# Editing a minibinder against a Pedobacter response regulator receiver domain

The target is a response regulator receiver domain-containing protein from Pedobacter.

Target sequence: MKKVYLIDDDEVFVFLTKRIIEKSNANVSIQVFTNGQDAIDHLMDIALDKDALPDVILLDLNMPVMDGWEFLEAYQYIEFANKRPDLYIVTSSISPHEIERAKHLKIVNEFIVKPLAKEKFIEIISNL

Starting minibinder: MKKRLTPAEREERERAARREISALFIARIRELRRAGKATPEEGVEVYSRHIAKLRAMLREIARQ

In silico complex, binder last:
């Protein structure tokens, strides 16, 4: 079973993403964090447990408490017992500045503008 | 010391410990970045130090 973390405070997007997972017939579990701080707390707690690590992180940039850029600032230093999760930015922003910034981060696999299409989700899971 | 934490009390203490340590870690990283000293080596070292402290706190909570 593939494990996905969705870090996004948008309840509508979370609902739609869960539906995509259901319709894709992928053997996938999802865990949702509504801000970056809760996600960092959790990741620091489980980083050395190779069996608890997510395979994929889907990260929004616009969130309360700790936004996606602030999350990445801390996340980059977390040491994982095994391969670091594949991380995708999935956000409403079409800012060329943010897109270019993301391209220079080795820990970011891809910058995806919402909505997240079913075909794109299947591609992400197939790359695991 | 005969009093033991209930499961709910233990969970709350663990949650508080995680937040305290992550907040300190994040604050330290931001200080290093503002000072221009946030190298990969320094950042990982800061992370390692904070994780060691968190694990010690969690072990102590588990003993109660």
């Amino acid at each position: 079973m593939k494990k996905v973390y969705l870090i996004d405070d948008d309840e509508v997007f979370v609902f739609l993403t869960k539906r995509i997972i259901e319709k894709s017939n992928a053997n996938v579990s999802i865990q949702v964090f509504t801000n970056g701080q809760d996600a960092i707390d959790h990741l620091m707690d489980i980083a050395l447990d190779k069996d608890a690590l997510p395979d994929v992180i889907l990260l929004d940039l616009n969130m309360p408490v700790m936004d996606g850029w602030e999350f990445l600032e801390a996340y980059q230093y977390i040491e994982f017992a095994n391969k670091r999760p594949d991380l995708y930015i999935v956000t409403s922003s079409i800012s060329p500045h943010e897109i270019e910034r993301a391209k220079h981060l080795k820990i970011v696999n891809e910058f995806i503008v919402k909505p997240l299409a079913k075909e794109k989700f299947i591609e992400i899971i197939s790359n695991l | 010391m005969k009093k033991r934490l209930t499961p709910a009390e233990r969970e709350e203490r663990e949650r508080a410990a995680r937040r305290e340590i992550s907040a300190l870690f994040i604050a330290r990283i931001r200080e290093l970045r503002r000072a221009g000293k946030a190298t990969p080596e320094e950042g990982v070292e800061v992370y390692s130090r904070h994780i060691a402290k968190l694990r010690a706190m969690l072990r102590e909570i588990a003993r109660q």

All structures and binding effects here are computed, and none has been tested experimentally.

## The two binder helices

The binder's I26, in helix 1, rests on the target's M66, and its V44, in helix 2, on the target's E79. Are I26V and V44A together likely to strengthen binding? Yes, likely. V26 keeps M66, A44 only grazes the target's Y77, and the binder's S48 loses its hydrogen bond to E79. Smaller side chains may let the helices settle better, though neither edit is isolated here. This becomes the working design.

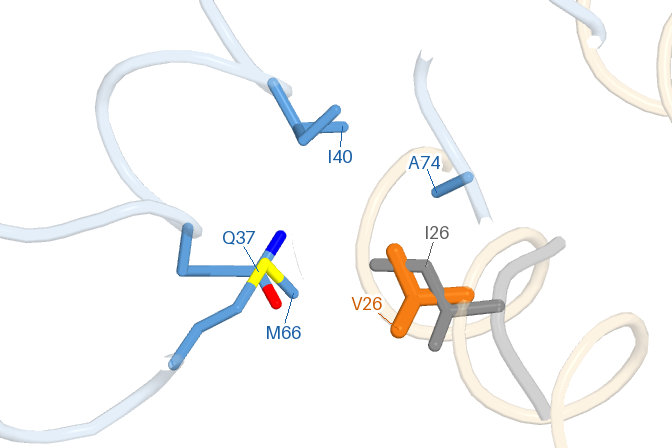
I26V near target Q37, I40, M66 and A74, with the old side chain gray, the new one orange and target residues blue. Each close-up shows one of several predicted models, with close polar atoms joined by dashes; the text counts only contacts that most of the models share.

The binder's R18, in helix 1, forms a salt bridge with the target's D45, while A44 skims Y77. Would R18K with A44V hurt binding? No, the pair is predicted to be essentially neutral. Lysine keeps the bridge, so either positive side chain seems adequate, and V44 makes only glancing contact. Neither edit is kept.

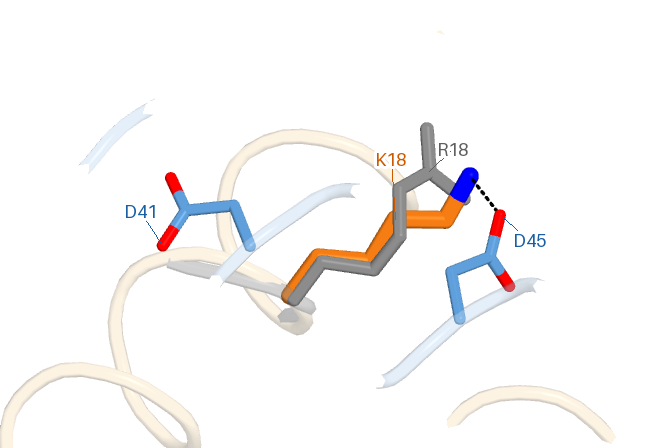
R18K beside target D41 and D45.

In helix 1, S22 hydrogen-bonds to the target's Q37 and D41, and R28 has no steady partner on the target. Is a variant with S22G and R28E better, worse or tied? Better, by prediction. G22 bonds to Q37 through its backbone, E28 stays out of contact, and the binder's F25 gains the target's I40. Glycine may allow a closer approach, or the charge reversal may help indirectly. Both edits join the working design.

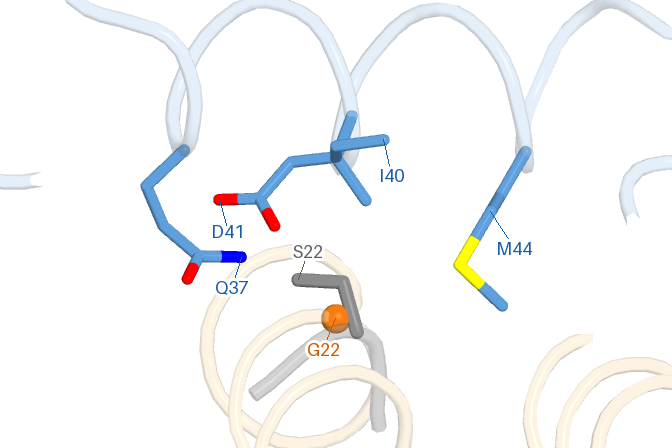
S22G among target Q37, I40, D41 and M44.

The binder's V26 now lies against the target's I40 and M66. What does V26I do to the interaction? It loosens it in the model. Isoleucine reaches the same residues, but G22 loses its backbone bond to Q37. The extra carbon may prop the helix away from this nonpolar patch, so valine stays.

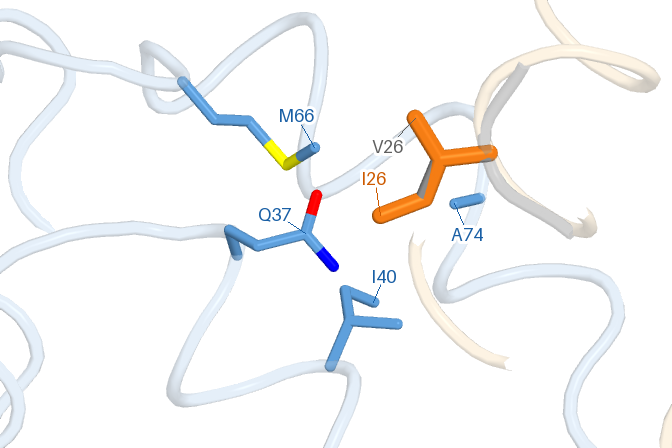
V26I facing target Q37, I40, M66 and A74.

## Around the target's D45 and Y77

The binder's R18 pairs with the target's D45, and P40, in helix 2, brushes the target's Y77. Would skipping R18E with P40V mean missing a better binder? No, predicted binding declines sharply. V40 still only brushes Y77, but E18 sets a negative charge beside D45. Repulsion replacing a salt bridge is the likely cause, although P40V may contribute.

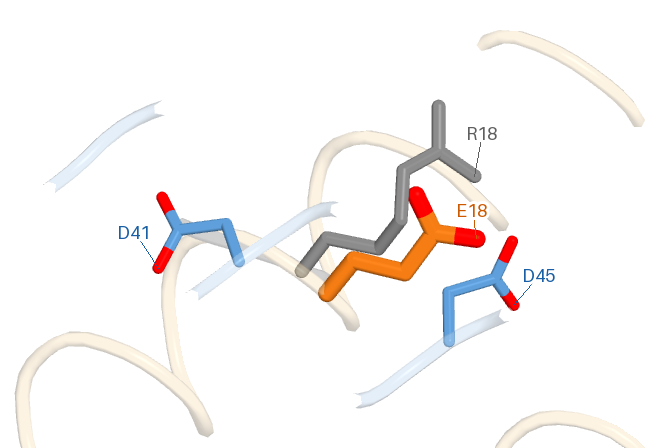
R18E beside target D41 and D45.

Along helix 1 from R18 and its bridge to D45, I29 leans on the target's Y77. Do R18P and I29R cost anything in binding? Yes, predicted binding falls steeply, and no reliable bound arrangement emerges. Proline removes the charge and tends to break helices, while arginine puts a charge at a nonpolar contact. Either could be responsible.

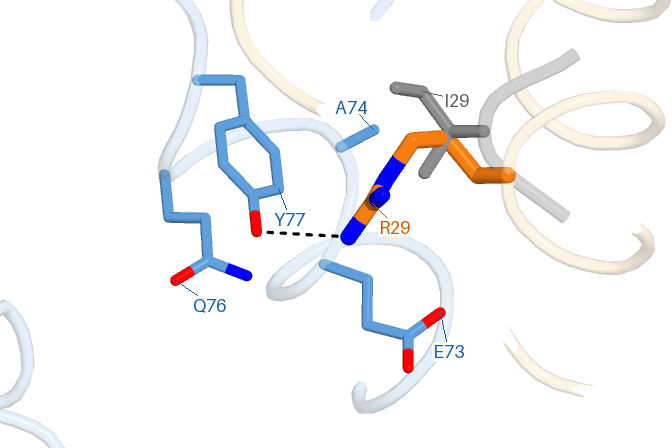
I29R near target E73, A74, Q76 and Y77.

The binder's Y47, in helix 2, spreads over the target's M44, Y77, I78 and E79. Is Y47Q likely to strengthen binding? Yes, likely. Glutamine retains M44, I78 and E79 and hydrogen-bonds to E79's backbone. The binder's F25 shifts from I40 onto Y77 and I78, while G22 and A38 lose their backbone bonds to the target. A slimmer, polar side chain seems to satisfy the target's loop and make room for F25. Q47 enters the working design.

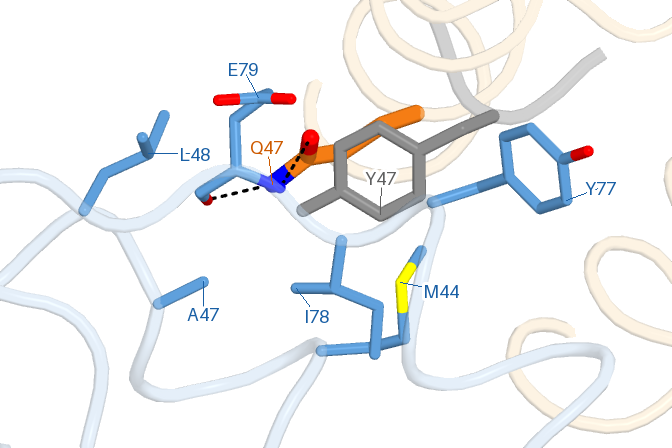
Y47Q among target M44, A47, L48, Y77, I78 and E79.

Q47 now holds that loop, and R55, further along helix 2, engages the target's D45 through a salt bridge and a bond to its backbone. Would Q47Y with R55K hurt binding? Yes, predicted binding suffers. Tyrosine loses the bond to E79, F25 leaves Y77 and I78, and K55 merely grazes the target's L48. Undoing Y47Q could explain this, leaving lysine's share uncertain.

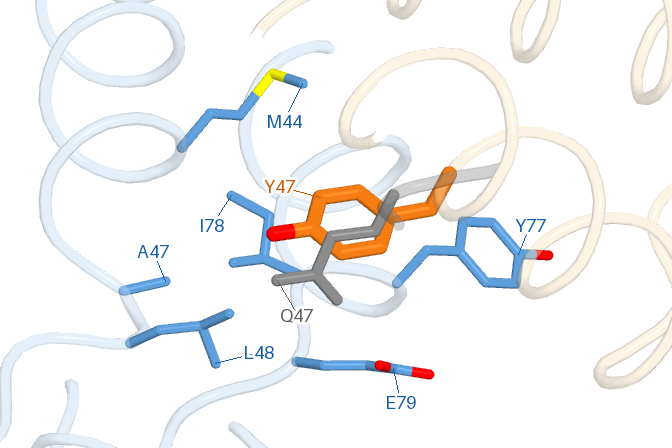
Q47Y among target M44, A47, L48, Y77, I78 and E79.

## The interface rim and the binder's N-terminus

In helix 1, A23 lightly touches the target's Q37 and D41, and R33 lies on its E73 and Y77. Is A23Q with R33M better, worse or tied? The prediction is a tie. Q23 settles against Q37 and methionine keeps both of arginine's partners, suggesting that position 33 needs no charge. The working design is unchanged.

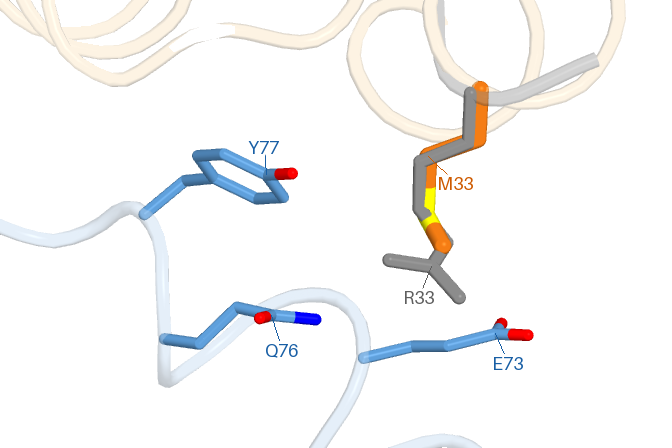
R33M near target E73, Q76 and Y77.

The binder's M1, in the opening loop, makes no lasting contact with the target. What does M1P do to the interaction? Nothing notable is predicted. Proline is equally detached, which probably explains the indifference, and the edit is set aside.

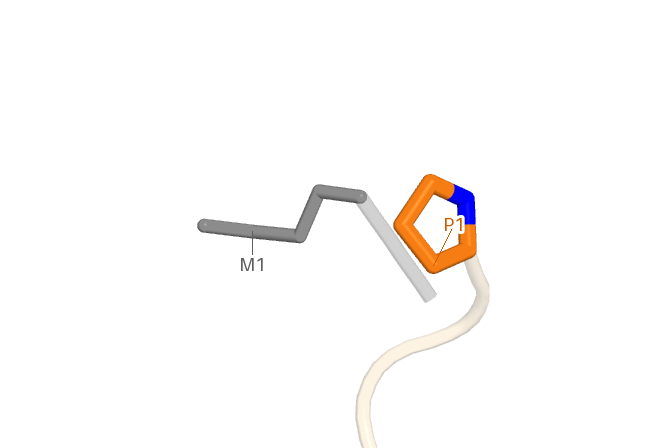
M1P, with no target residue close enough to draw.

The binder's L54, in helix 2, presses against the target's D45. Would skipping L54H mean missing a better binder? No, modelled binding drops greatly. Histidine still meets D45, but the binder's R55 loses its hold on that residue, and R19 stops packing on the target's D41. A rigid, polar ring may fit poorly here and disturb the surrounding packing.

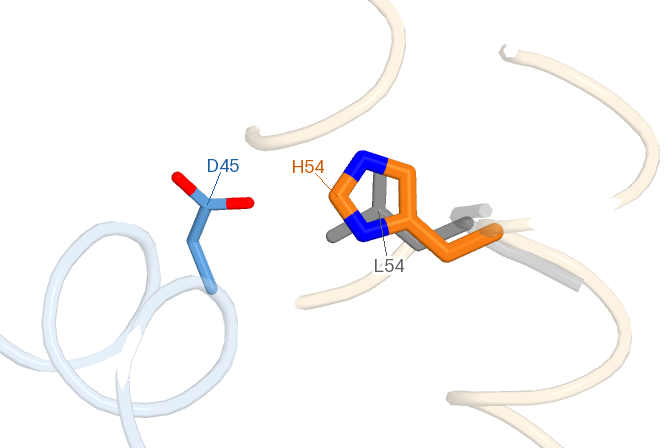
L54H beside target D45.

The binder's A23 skims the target's Q37 and D41, and A44 skims Y77 and E79. Do A23V and A44L cost anything? No, predicted binding holds. V23 meets Q37, L44 meets E79, and A38 regains its backbone bond to Y77, while R55 releases D45. Gains may offset losses, but R55's release alone now looks insufficient to explain L54H. Neither edit is adopted.

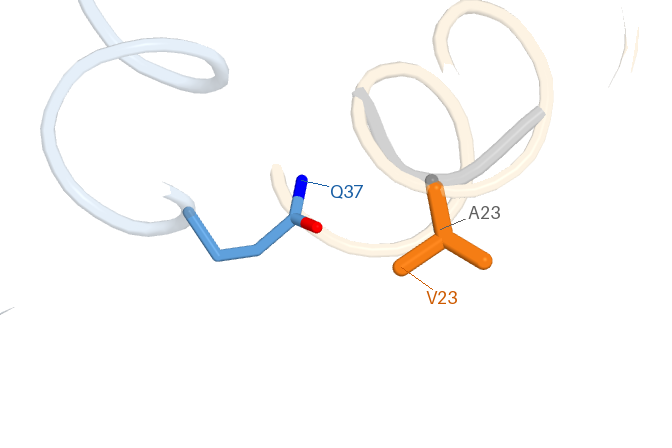
A23V beside target Q37.

The binder's R18 bridges to the target's D45, and R33 covers E73 and Y77. Are R18K and R33A likely to strengthen binding? No, they are probably neutral. Lysine again preserves the bridge, while A33 scarcely reaches E73, so the long side chain at 33 appears dispensable. Both arginines remain in the working design.

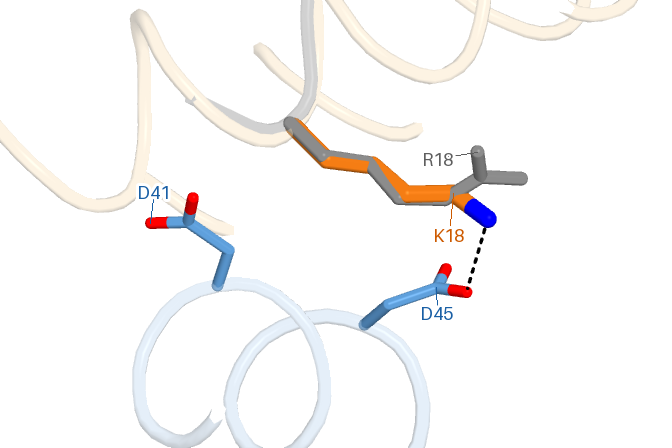
R18K near target D41 and D45.

## Positions with light or no target contact

I21, in helix 1, just reaches the target's M44, and G43, in helix 2, just reaches its Y77. Would I21L with G43I hurt binding? Yes, predicted binding suffers badly, and the complex cannot be modelled with confidence. Isoleucine may not fit in glycine's space, or leucine may upset the binder's own packing. The original residues stay.

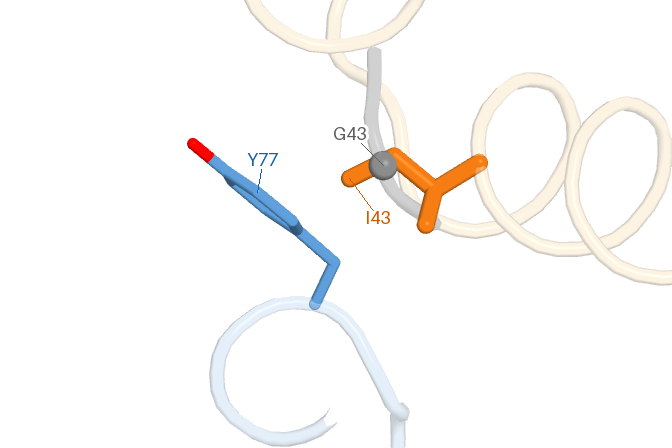
G43I near target Y77.

The binder's A23 still sits lightly against the target's Q37 and D41. Is A23Q alone better, worse or tied? It ties in the prediction and is not kept. Glutamine packs against Q37 without evident benefit, as might be expected at a roomy edge.

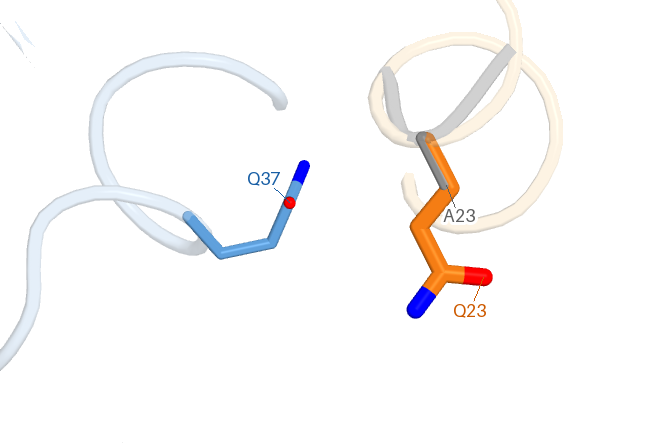
A23Q beside target Q37.

The binder's T6, in the opening loop, has no stable target contact. What does T6S do to the interaction? The modelled interaction holds. Serine is chemically similar and also makes no steady contact, so there is little reason for a difference. T6 stays.

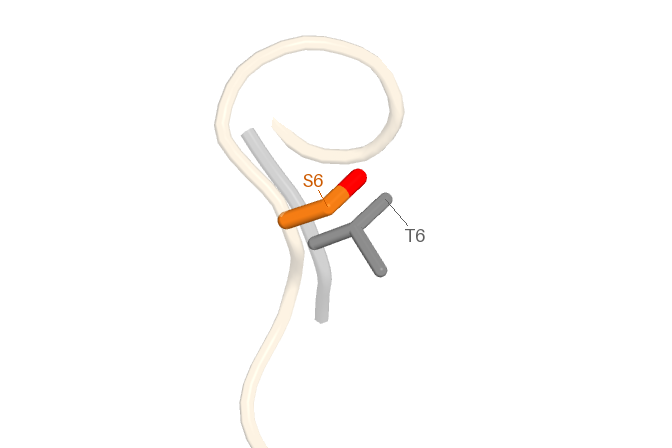
T6S, with no target residue within drawing range.

The binder's G22 grazes the target's Q37, I40 and D41. Would skipping G22D mean missing a better binder? No, predicted binding is far weaker, with no dependable docking. Aspartate would probably crowd this spot and bring a negative charge close to D41. Serine, which is small and neutral, could hydrogen-bond there instead.

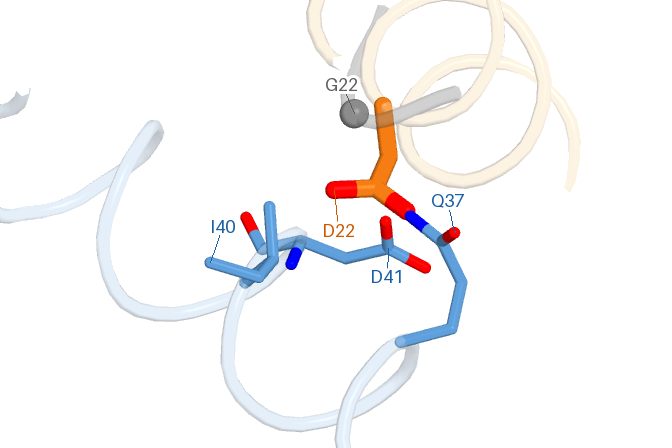
G22D, laid onto the earlier design's pose, near target Q37, I40 and D41.

## Toward the helix ends

R33, late in helix 1, contacts the target's E73 and Y77, and I51, in helix 2, packs against its L48. Do R33Y and I51V cost anything? Yes, much predicted binding is lost. Both new residues only graze the target, and F25 loses Y77. Since position 33 tolerated methionine and alanine, the shortened side chain at 51 is suspect, but tyrosine's bulk cannot be excluded.

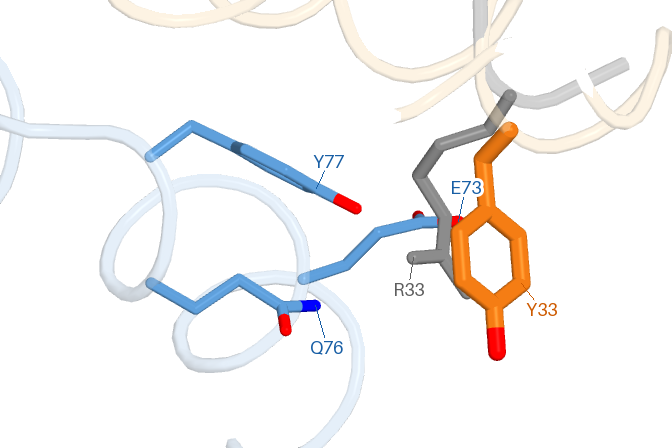
R33Y near target E73, Q76 and Y77.

The binder's A23 brushes the target's Q37 and D41, and L54 rests on D45. Are A23S and L54M likely to strengthen binding? No, they are probably neutral, and neither is retained. Both keep the same contacts. Methionine, flexible and nonpolar, seems able to stand in for leucine where histidine could not.

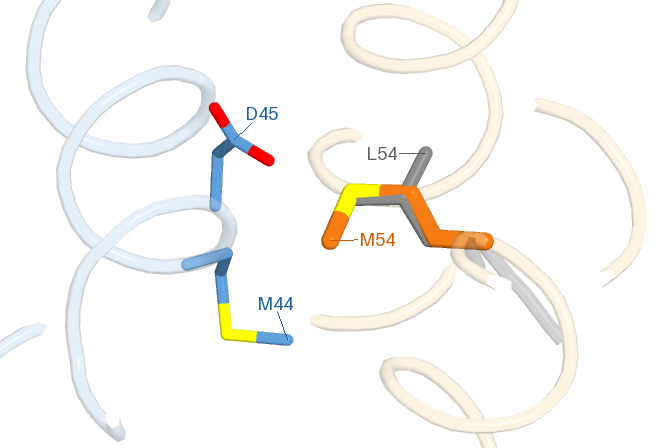
L54M near target M44 and D45.

## What this target wants

The best design carries S22G, I26V, R28E, V44A and Y47Q, and is predicted to bind far better than the starting one.

Final sequence: MKKRLTPAEREERERAARREIGALFVAEIRELRRAGKATPEEGAEVQSRHIAKLRAMLREIARQ

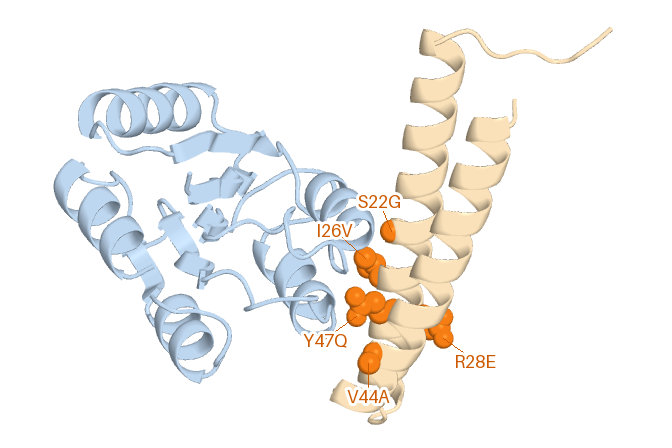
The final complex, with the target pale blue, the binder pale orange and changed side chains as orange spheres.

The predictions favor a nonpolar center. The binder's F25 lies on the target's M44, A74, Y77 and I78, with I29 on Y77 and I51 on L48. Against I40 and M66, valine suits position 26 better than isoleucine. At 47, glutamine is favored over tyrosine and bonds to the backbone of the target's E79.

Positive binder residues meet the target's acids: arginine or lysine at 18 and R55 pair with D45, and R19 with D38 and D41. Position 54 accepts leucine or methionine, and 22 appears best kept tiny. Positions 1, 6, 23 and 44 tolerate the changes tried, as does 33 with methionine or alanine.

The predictions argue against aspartate at 22 and histidine at 54. R18E, R18P, I29R, G43I and I51V also warrant caution on chemical grounds, though each was seen only alongside another edit.